# An antibody Fv against a dinitrogenase iron-molybdenum cofactor biosynthesis domain-containing protein

The starting design is an antibody Fv that sits mainly on loops of its target, a dinitrogenase iron-molybdenum cofactor biosynthesis domain-containing protein. All structures and binding outcomes here are computed, not measured.

Target sequence: MKIAVSATGQNKESILDRRFGRCDYFLIFDTENGEVKAIGNNGVLSGGGAGIAAASQVIEENAEAIITGNLGPNAFELIEKAGIKSYSCVELPAFKAVEMLKENQLTEINTSGNAHNGMK

Starting design: VH: EVQLVQSGAEVKKPGASVKVSCKASGYTVASRAIHWVRQAPGQGLEWIGGIPLFIDKTFYRRKFQGRVTMTADTSTSTVYMELSSLRSEDTAVYYCARKGEGIDAFEYWGQGTLVTVSS VL: DVQVTQSPSSLSASVGDRVTITCRSSESLLDEEGANMLSWYLHKPGKAPQLLIYEASDRASGVPDRFSGSGSGTDFTLTISSLQPEDFATYYCQQYYDLPLTFGQGTKVEIK

Predicted starting complex, target first:
Amino acid sequence: MKIAVSATGQNKESILDRRFGRCDYFLIFDTENGEVKAIGNNGVLSGGGAGIAAASQVIEENAEAIITGNLGPNAFELIEKAGIKSYSCVELPAFKAVEMLKENQLTEINTSGNAHNGMK
Amino acid sequence: EVQLVQSGAEVKKPGASVKVSCKASGYTVASRAIHWVRQAPGQGLEWIGGIPLFIDKTFYRRKFQGRVTMTADTSTSTVYMELSSLRSEDTAVYYCARKGEGIDAFEYWGQGTLVTVSS
Amino acid sequence: DVQVTQSPSSLSASVGDRVTITCRSSESLLDEEGANMLSWYLHKPGKAPQLLIYEASDRASGVPDRFSGSGSGTDFTLTISSLQPEDFATYYCQQYYDLPLTFGQGTKVEIK
């Protein structure tokens, strides 16, 4: 199973970044072989459209699940159409977020405007 | 500790070029974008462009397009900004800057480099 | 290009005063993830700019709590609740919603 985590750095110990479109890196965990791949988010110099670009990039990596914090409605729609489930997590090491997903301890993001949009 | 250390002040004549260096330490220079910002005397801050070494793309503000080139030497952890065809209005303090971890704002700044263009 | 405009351009104040600076954007800075893509900097002559506030209201590490940011969309405010001697400086808002990145023209806070 390939799991993409939005992260602040390149290492599996890097802290989960709750920003989906504007995170610096995506960490792609392969749970079958224990490998982790870091990819840079191509949109780091722009704010506009970053969520859609990030979603497309993660889909191209063949992710089967996404762990993040905030997910905008346009990015959510692309991820949902690709058959990828997305999950909300607090800031903690990315490998811990993957462990929590395996143990069914994360809340699925399943509607636009839900758990990550608004509690500012 | 992240530090950005810039090259020293320069005096240039109109029509010349200047190349300002920004040496990064405390992180891998190829892992984060470096931006350049200037302040002319009596003026505000002005973004010039950015170089995100982890992708093959450099961004320049339109007014500098064709006069500015940003490059890097990862073996020395140094980023460069070269500005050509200098004019008196290019007299400014030039800063390199980097975003914070998980933050879309400039948390780290170089000390600034004064470039003076005078005939 | 997205433009940001500050008000006032300058002000005179005394230690202990409440200071308010406004920043108005030509376009909404609210992205689809619910973030307002605006920051505030402090700048003193001979020193590098210092980040104060990001995402309109979040204080950067080490910034005293007398600094606060508020606003959403196009209208933003930086407030200094009780001005200290070290707070006499020029303040800039900056949008990072879209390229090119743009700064306000600055607000100089001077001792009365």

Numbering is sequential along each chain. Binder residues are marked heavy or light; all others belong to the target.

Heavy Asp104 and light Asp31 and Glu55 form salt bridges with target Arg22. Heavy Pro52, heavy Phe59 and light Leu99 surround target Leu45, while light Glu32 and Glu33 hydrogen-bond to the target's backbone. Each mutant is built on the current lead, initially this design.

## 1. Three heavy loops and CDR-L1

Heavy Arg32 bonds to target Thr8 and Asp24, heavy Ile55 rests on Asn42, heavy Gly102 grazes Arg19, and light Glu33 hydrogen-bonds to the Phe20 and Gly21 backbone. What follows from heavy Arg32Lys, Ile55Tyr and Gly102Gln with light Glu33Leu?

Prediction: Computed binding goes down sharply, and no reliable pose emerges. Leucine cannot make glutamate's side-chain hydrogen bonds, though any of these mutations could contribute.

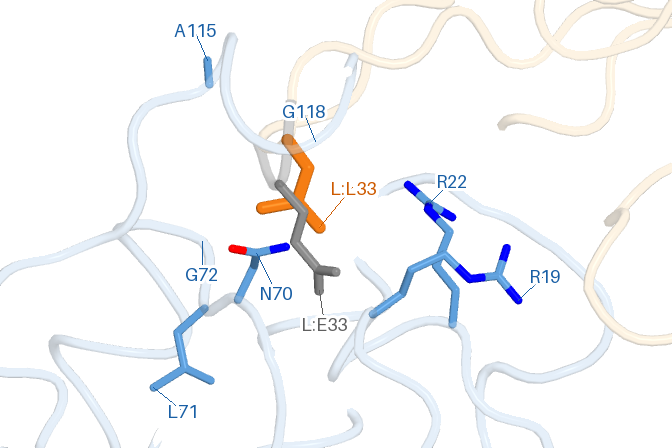
Light Glu33Leu is shown near target Arg19, Arg22 and Asn70, with the old side chain gray, the new one orange and target residues blue. Throughout, dashed lines are the polar contacts of just the one model drawn; the discussion ignores those that don't recur across predictions.

## 2. Heavy position 102

Heavy Gly102 lies just within reach of target Thr8, Asp17, Arg19 and Asp24. What does heavy Gly102Trp do alone?

Prediction: The mutant is expected to be a far weaker binder and cannot be placed with confidence. This position probably needs glycine's small size or backbone freedom.

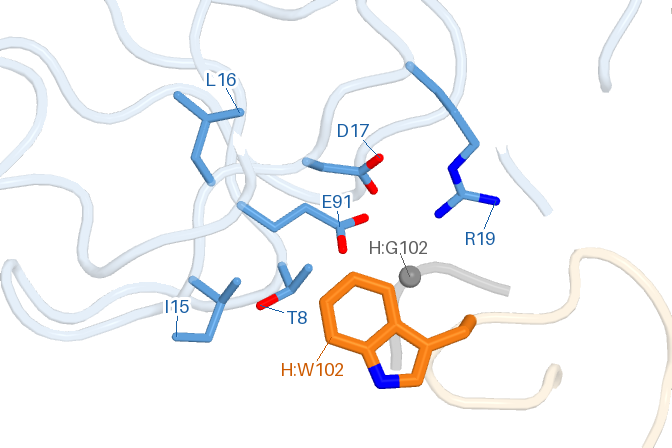
Heavy Gly102Trp appears with target Thr8, Asp17 and Arg19.

## 3. CDR-H2, CDR-H3 and CDR-L1

Heavy Ile55 meets target Asn42, heavy Glu101 brushes Thr8, heavy Asp104 pairs with Arg19 and Arg22, and light Glu32 hydrogen-bonds to Asn74 and Ala75. How do heavy Ile55Tyr, Glu101Gln and Asp104Glu fare with light Glu32Ser?

Prediction: Predicted affinity decreases steeply, leaving no dependable pose. Serine may be too short for the old hydrogen bonds, and the longer acid may fit the arginines poorly.

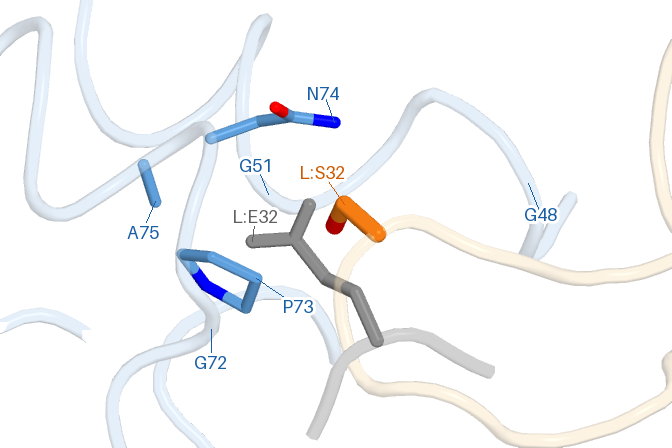
Light Glu32Ser is drawn beside target Pro73, Asn74 and Ala75.

## 4. Heavy positions 31 and 59

The backbone of heavy Ser31 bonds to target Tyr25, and heavy Phe59 leans on Leu45. What comes of heavy Ser31Tyr and Phe59Ile?

Prediction: Computed binding is about level, so the current lead stays. Tyrosine keeps the backbone bond and adds contact with Gln10, isoleucine still covers Leu45, and heavy Asp104 loses its bridge to Arg19. Both positions seem tolerant, although opposing effects could cancel.

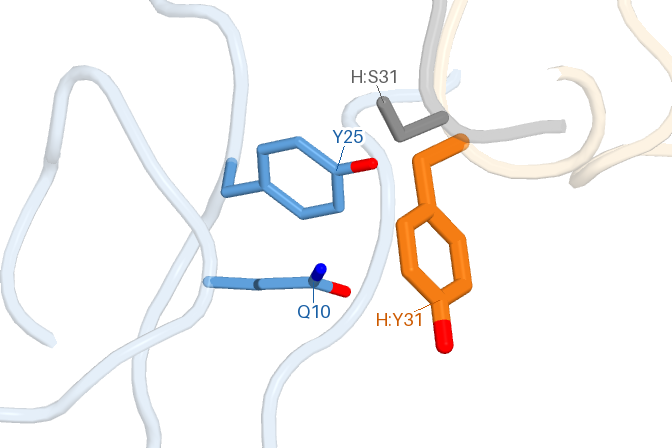
Heavy Ser31Tyr is shown with target Gln10 and Tyr25.

## 5. Light positions 33 and 35

Light Glu33 holds the target's Phe20 and Gly21 backbone, while light Ala35 skims Arg22. What happens with light Glu33Ile and Ala35Asp?

Prediction: This mutant is far inferior by the score, and its placement is uncertain. An acid added nearby apparently cannot replace one positioned to accept backbone hydrogen bonds.

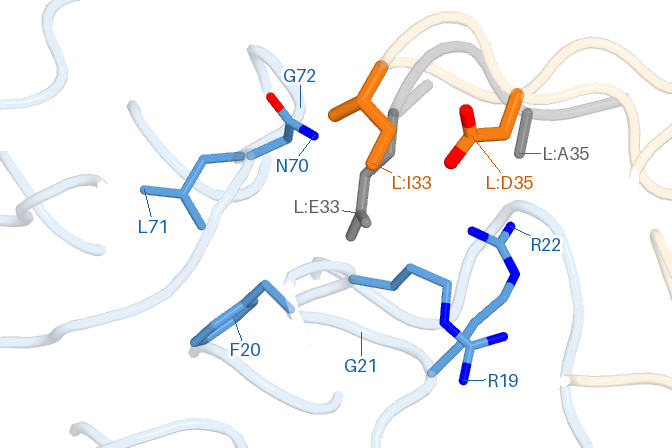
Light Glu33Ile and Ala35Asp appear near target Phe20, Gly21 and Arg22.

## 6. CDR-H1, CDR-H3 and CDR-L1

Heavy Arg32 pairs with target Asp24, heavy Gly102 grazes Arg19, heavy Asp104 bridges Arg19 and Arg22, and light Glu33 bonds to Phe20 and Gly21. What about heavy Arg32Tyr, Gly102Arg and Asp104Glu with light Glu33Leu?

Prediction: Computed binding goes down. The pose shifts, those salt bridges and hydrogen bonds vanish, and light Leu33 lands on Ala115 and Met119. The polar contacts probably help set the binder's orientation.

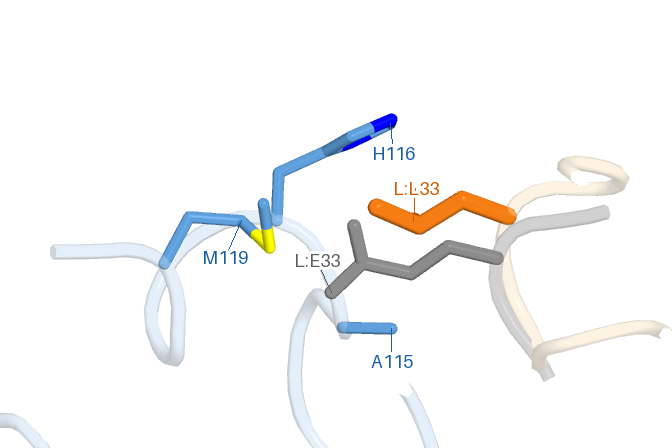
Light Glu33Leu is shown by target Ala115, His116 and Met119, with the old binder laid onto the new pose.

## 7. Heavy position 103 and light position 99

Heavy Ile103 scarcely reaches target Arg19, and light Leu99 lies against Leu45. How do heavy Ile103Phe and light Leu99Thr compare?

Prediction: Predicted affinity increases, and this becomes the current lead. Both positions keep their partners, so local contacts do not explain the gain. Elsewhere, heavy Phe54 gains packing against Asp24 and heavy Lys57 bonds to the Asn42 backbone, while heavy Ser31 loses its bond to Tyr25.

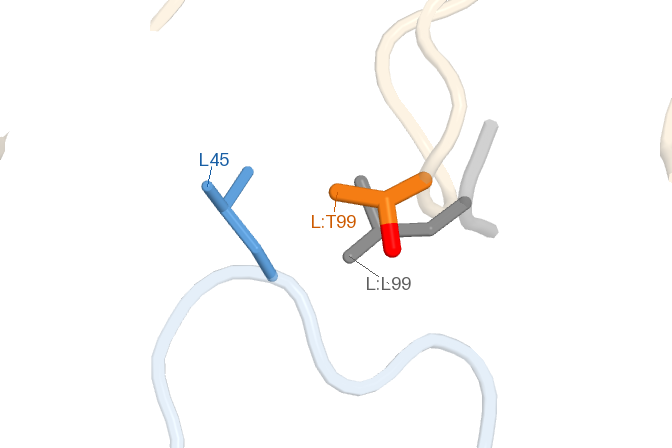
Light Leu99Thr is drawn with target Leu45.

## 8. Heavy position 101

Heavy Glu101 makes only glancing contact with target Thr8. What does heavy Glu101Met change?

Prediction: The mutant is superior by the score and becomes the current lead. Methionine settles against Thr8, whose methyl group plausibly suits a flexible nonpolar neighbor better than a carboxylate.

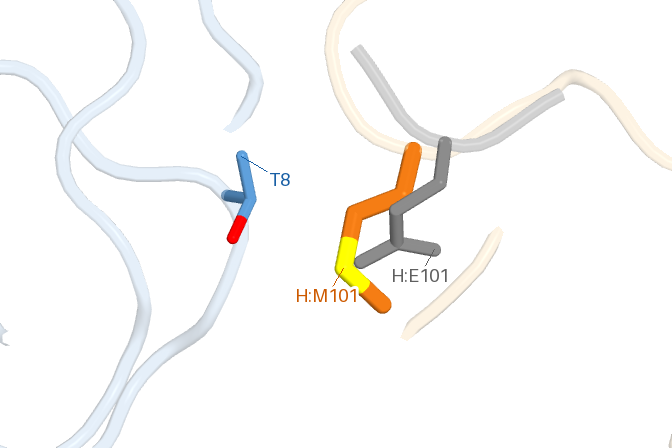
Heavy Glu101Met appears beside target Thr8.

## 9. CDR-H2, CDR-H3 and CDR-L3

Heavy Phe54 covers target Asp24, Tyr25 and Val44, heavy Lys99 pairs with Asp24, the heavy Gly102 backbone bonds to Arg19, and light Tyr97 lies over Gly47 and Gly48. What results from heavy Phe54Tyr, Lys99Asn and Gly102Lys with light Tyr97Asn?

Prediction: Computed binding goes down greatly. Heavy Tyr54 hydrogen-bonds to Asp24 and heavy Lys102 pairs with Glu91, but heavy Asn99 lacks the salt bridge and light Asn97 leaves the glycines. These losses may outweigh the added polar contacts.

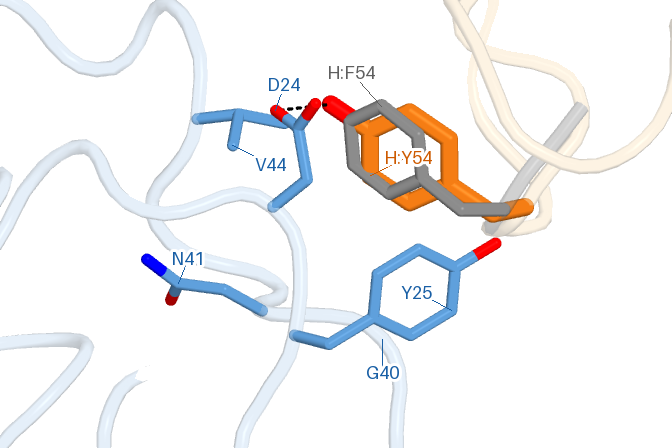
Heavy Phe54Tyr is shown with target Asp24, Tyr25 and Val44.

## 10. Across the heavy loops

Heavy Phe54 contacts target Asp24, Tyr25 and Val44, heavy Phe103 brushes Arg19, and heavy Thr28 and Glu107 have no consistent partner. How do heavy Thr28Pro, Phe54Tyr, Phe103Thr and Glu107Asp perform?

Prediction: A much weaker binder is expected. Heavy Tyr54 loses Val44, but the other mutated positions show no contact change. Altered loop shape is one possible cause.

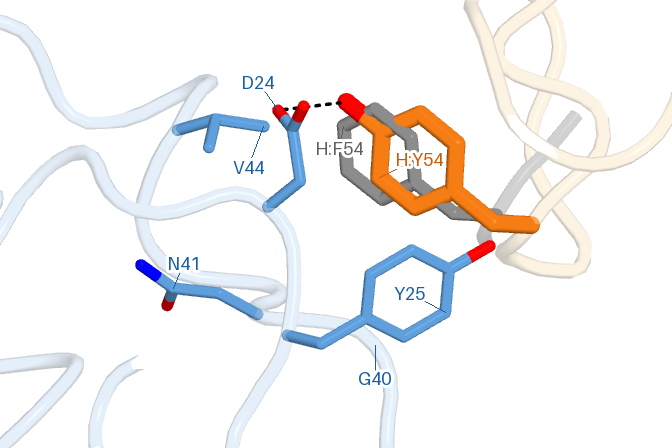
Heavy Phe54Tyr appears among target Asp24, Tyr25, Gly40 and Val44.

## 11. Light positions 31 and 58

Light Asp31 forms a salt bridge with target Arg22, and light Asp58 forms one with Lys120. What is the effect of light Asp31Leu and Asp58Glu?

Prediction: Predicted affinity decreases. Leucine still touches Arg22, but both bridges disappear, which likely explains the drop. Keeping the charge at light position 58 does not preserve its pairing here.

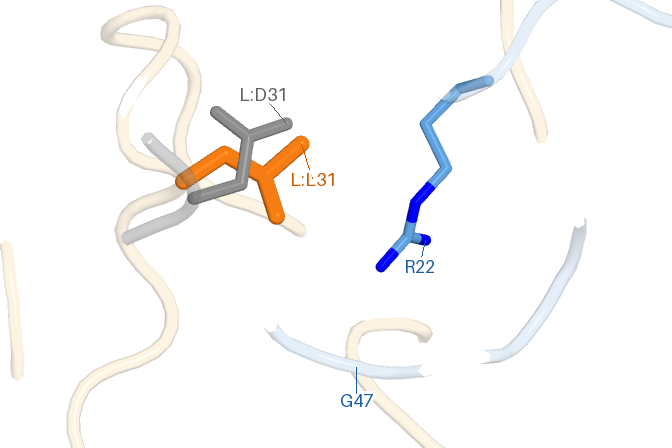
Light Asp31Leu is drawn near target Arg22 and Gly47.

## 12. Heavy position 54

Heavy Phe54 spans target Asp24, Tyr25 and Val44. How does heavy Phe54Lys fare alone?

Prediction: It is inferior by the score. Lysine retains only Tyr25 and forms no bridge to Asp24, suggesting that this patch favors a broad ring over a complementary charge.

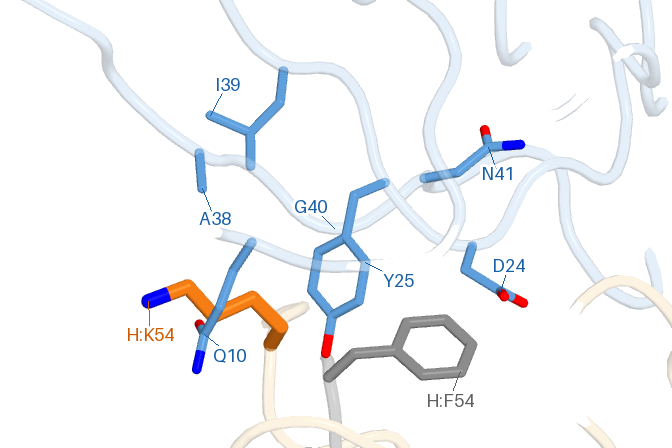
Heavy Phe54Lys is shown with target Gln10, Asp24 and Tyr25.

## 13. CDR-H2, CDR-L1 and CDR-L3

Heavy Phe54 occupies the target's Tyr25 patch, light Met37 flanks Arg22, light Tyr97 covers Gly47 and Gly48, and light Thr99 meets Leu45. What follows from heavy Phe54Tyr with light Met37Ile, Tyr97Leu and Thr99Leu?

Prediction: There is a large decrease in predicted affinity. Heavy Tyr54 moves to Gly40 and light Leu97 loses the glycines, while the other two keep their partners. Glycines leave backbone exposed, which a flat ring probably covers best.

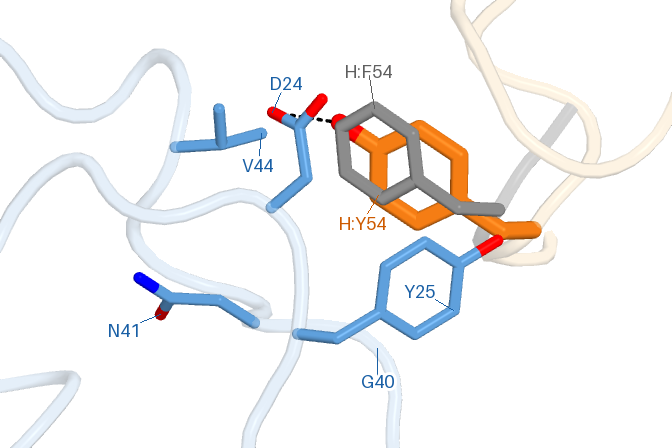
Heavy Phe54Tyr appears with target Tyr25, Gly40 and Val44.

## 14. Two loops on each chain

Heavy Phe54 rests on the target's Tyr25 patch, heavy Gly102 bonds to Arg19, light Glu32 holds Asn74 and Ala75, and light Tyr97 overlies Gly47 and Gly48. What about heavy Phe54Asn and Gly102Asp with light Glu32Leu and Tyr97Ser?

Prediction: Computed binding goes down drastically, with no trustworthy pose. Two rings, a glycine and a hydrogen-bonding acid go together, so their effects cannot be separated.

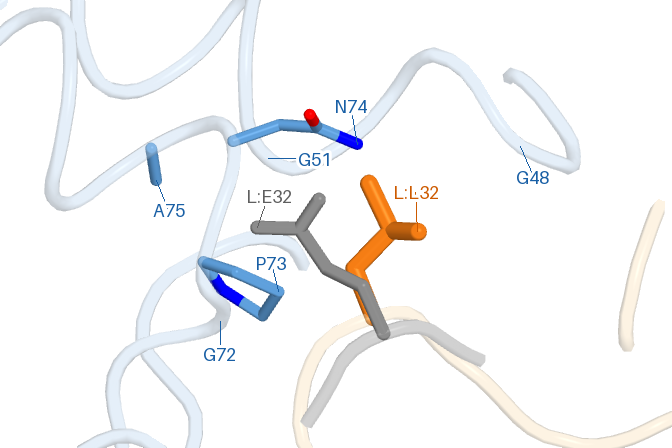
Light Glu32Leu is shown near target Pro73, Asn74 and Ala75, with the mutant laid onto the earlier design's pose.

## 15. CDR-H2, CDR-H3 and CDR-L2

Heavy Phe54 covers the target's Tyr25 patch, heavy Thr58 has no lasting contact, heavy Phe103 skims Arg19, and light Asp58 pairs with Lys120. What comes of heavy Phe54Tyr, Thr58Ile and Phe103Thr with light Asp58Ser?

Prediction: By the score, the mutant is far inferior. Heavy Tyr54 shifts to Gly40, light Ser58 loses Lys120, and heavy Lys99 loses its bridge to Asp24. Lost packing and charge pairing probably both contribute.

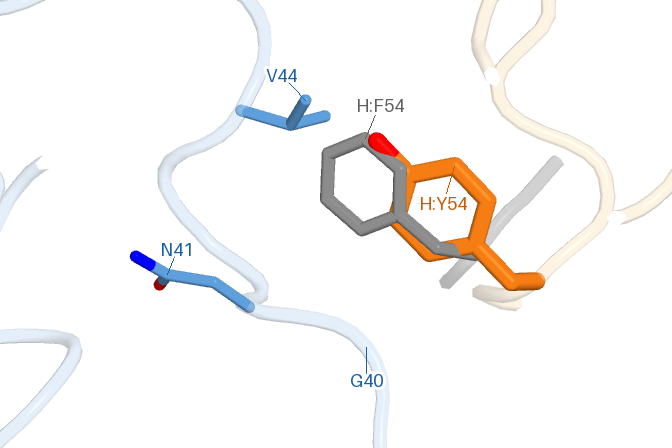
Heavy Phe54Tyr is drawn by target Gly40, Asn41 and Val44, with the old binder laid onto the new pose.

## 16. Heavy position 55 and light position 37

Heavy Ile55 lies along target Gly40, Asn41 and Asn42, and light Met37 presses against Arg22. What do heavy Ile55Asn and light Met37Trp do?

Prediction: The mutant is expected to bind much more weakly, and its pose is unresolved. Asparagine may give up nonpolar packing, or tryptophan may crowd Arg22.

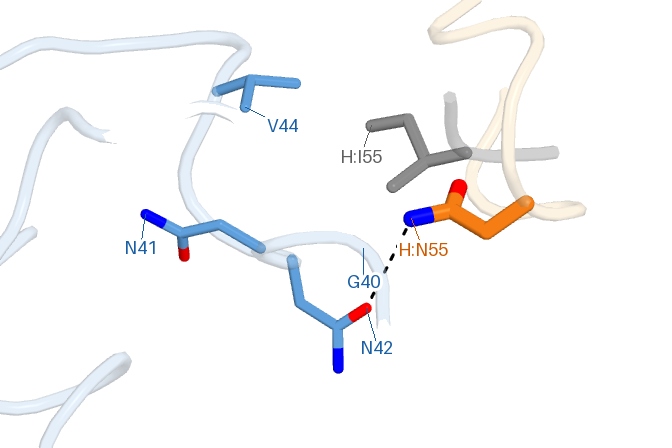
Heavy Ile55Asn appears beside target Gly40, Asn41 and Asn42.

## 17. CDR-H2, CDR-H3, CDR-L1 and CDR-L3

Heavy Thr58, heavy Glu107 and light Ala35 lack persistent contacts, while light Tyr96 grazes target Arg22 and Leu45. How do heavy Thr58Ile and Glu107Asp fare with light Ala35Phe and Tyr96Ser?

Prediction: Computed binding goes up, making this the current lead. Light Phe35 lies against Arg18, Arg19 and Asn70, heavy His35 reaches Leu45, and light Glu33 adds a backbone bond to Asn70. Aromatic rings pack well against arginine, so the phenylalanine may help, but no mutation here is tested alone.

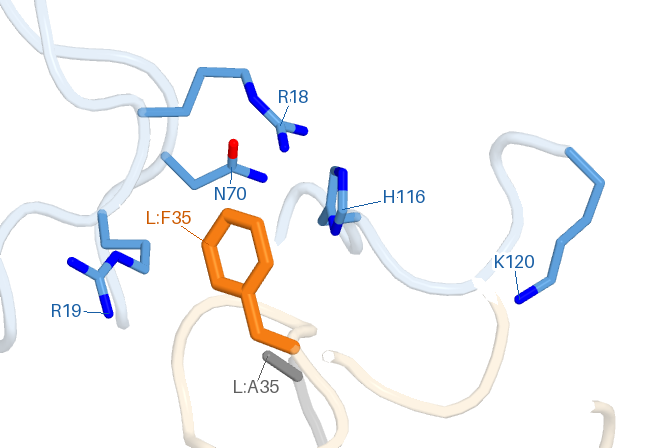
Light Ala35Phe is shown with target Arg18, Arg19 and Asn70.

## What the target wants

Mutant 17 is the best overall, with predicted affinity far above the start. It carries heavy Thr58Ile, Glu101Met, Ile103Phe and Glu107Asp, plus light Ala35Phe, Tyr96Ser and Leu99Thr.

Final design: VH: EVQLVQSGAEVKKPGASVKVSCKASGYTVASRAIHWVRQAPGQGLEWIGGIPLFIDKIFYRRKFQGRVTMTADTSTSTVYMELSSLRSEDTAVYYCARKGMGFDAFDYWGQGTLVTVSS VL: DVQVTQSPSSLSASVGDRVTITCRSSESLLDEEGFNMLSWYLHKPGKAPQLLIYEASDRASGVPDRFSGSGSGTDFTLTISSLQPEDFATYYCQQSYDTPLTFGQGTKVEIK

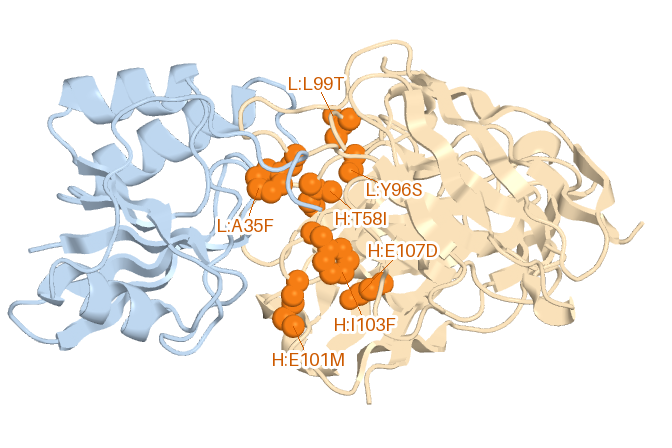
The final complex shows the target in pale blue, the binder in pale orange and side chains that differ from the start as orange spheres.

The predictions favor acids facing the target's arginines: heavy Asp104 at Arg19, light Asp31 at Arg22 and light Glu55 at Arg18. They also favor keeping light Glu33 against the Phe20 and Gly21 backbone, and heavy Lys99 opposite Asp24.

Around these, they favor aromatic or nonpolar packing: heavy Phe54 on Tyr25 and Val44, heavy Ile55 on Asn42, heavy Met101 on Thr8, a hydrophobic heavy residue 59 on Leu45, and probably light Phe35 on Arg18 and Arg19.

Single mutations argue most directly against bulk at heavy Gly102, lysine at heavy position 54 and glutamate at heavy position 101. Tyrosine at heavy position 54 and replacements of light Glu32, Glu33 or Tyr97 also look best avoided, although that evidence comes only from combined mutations.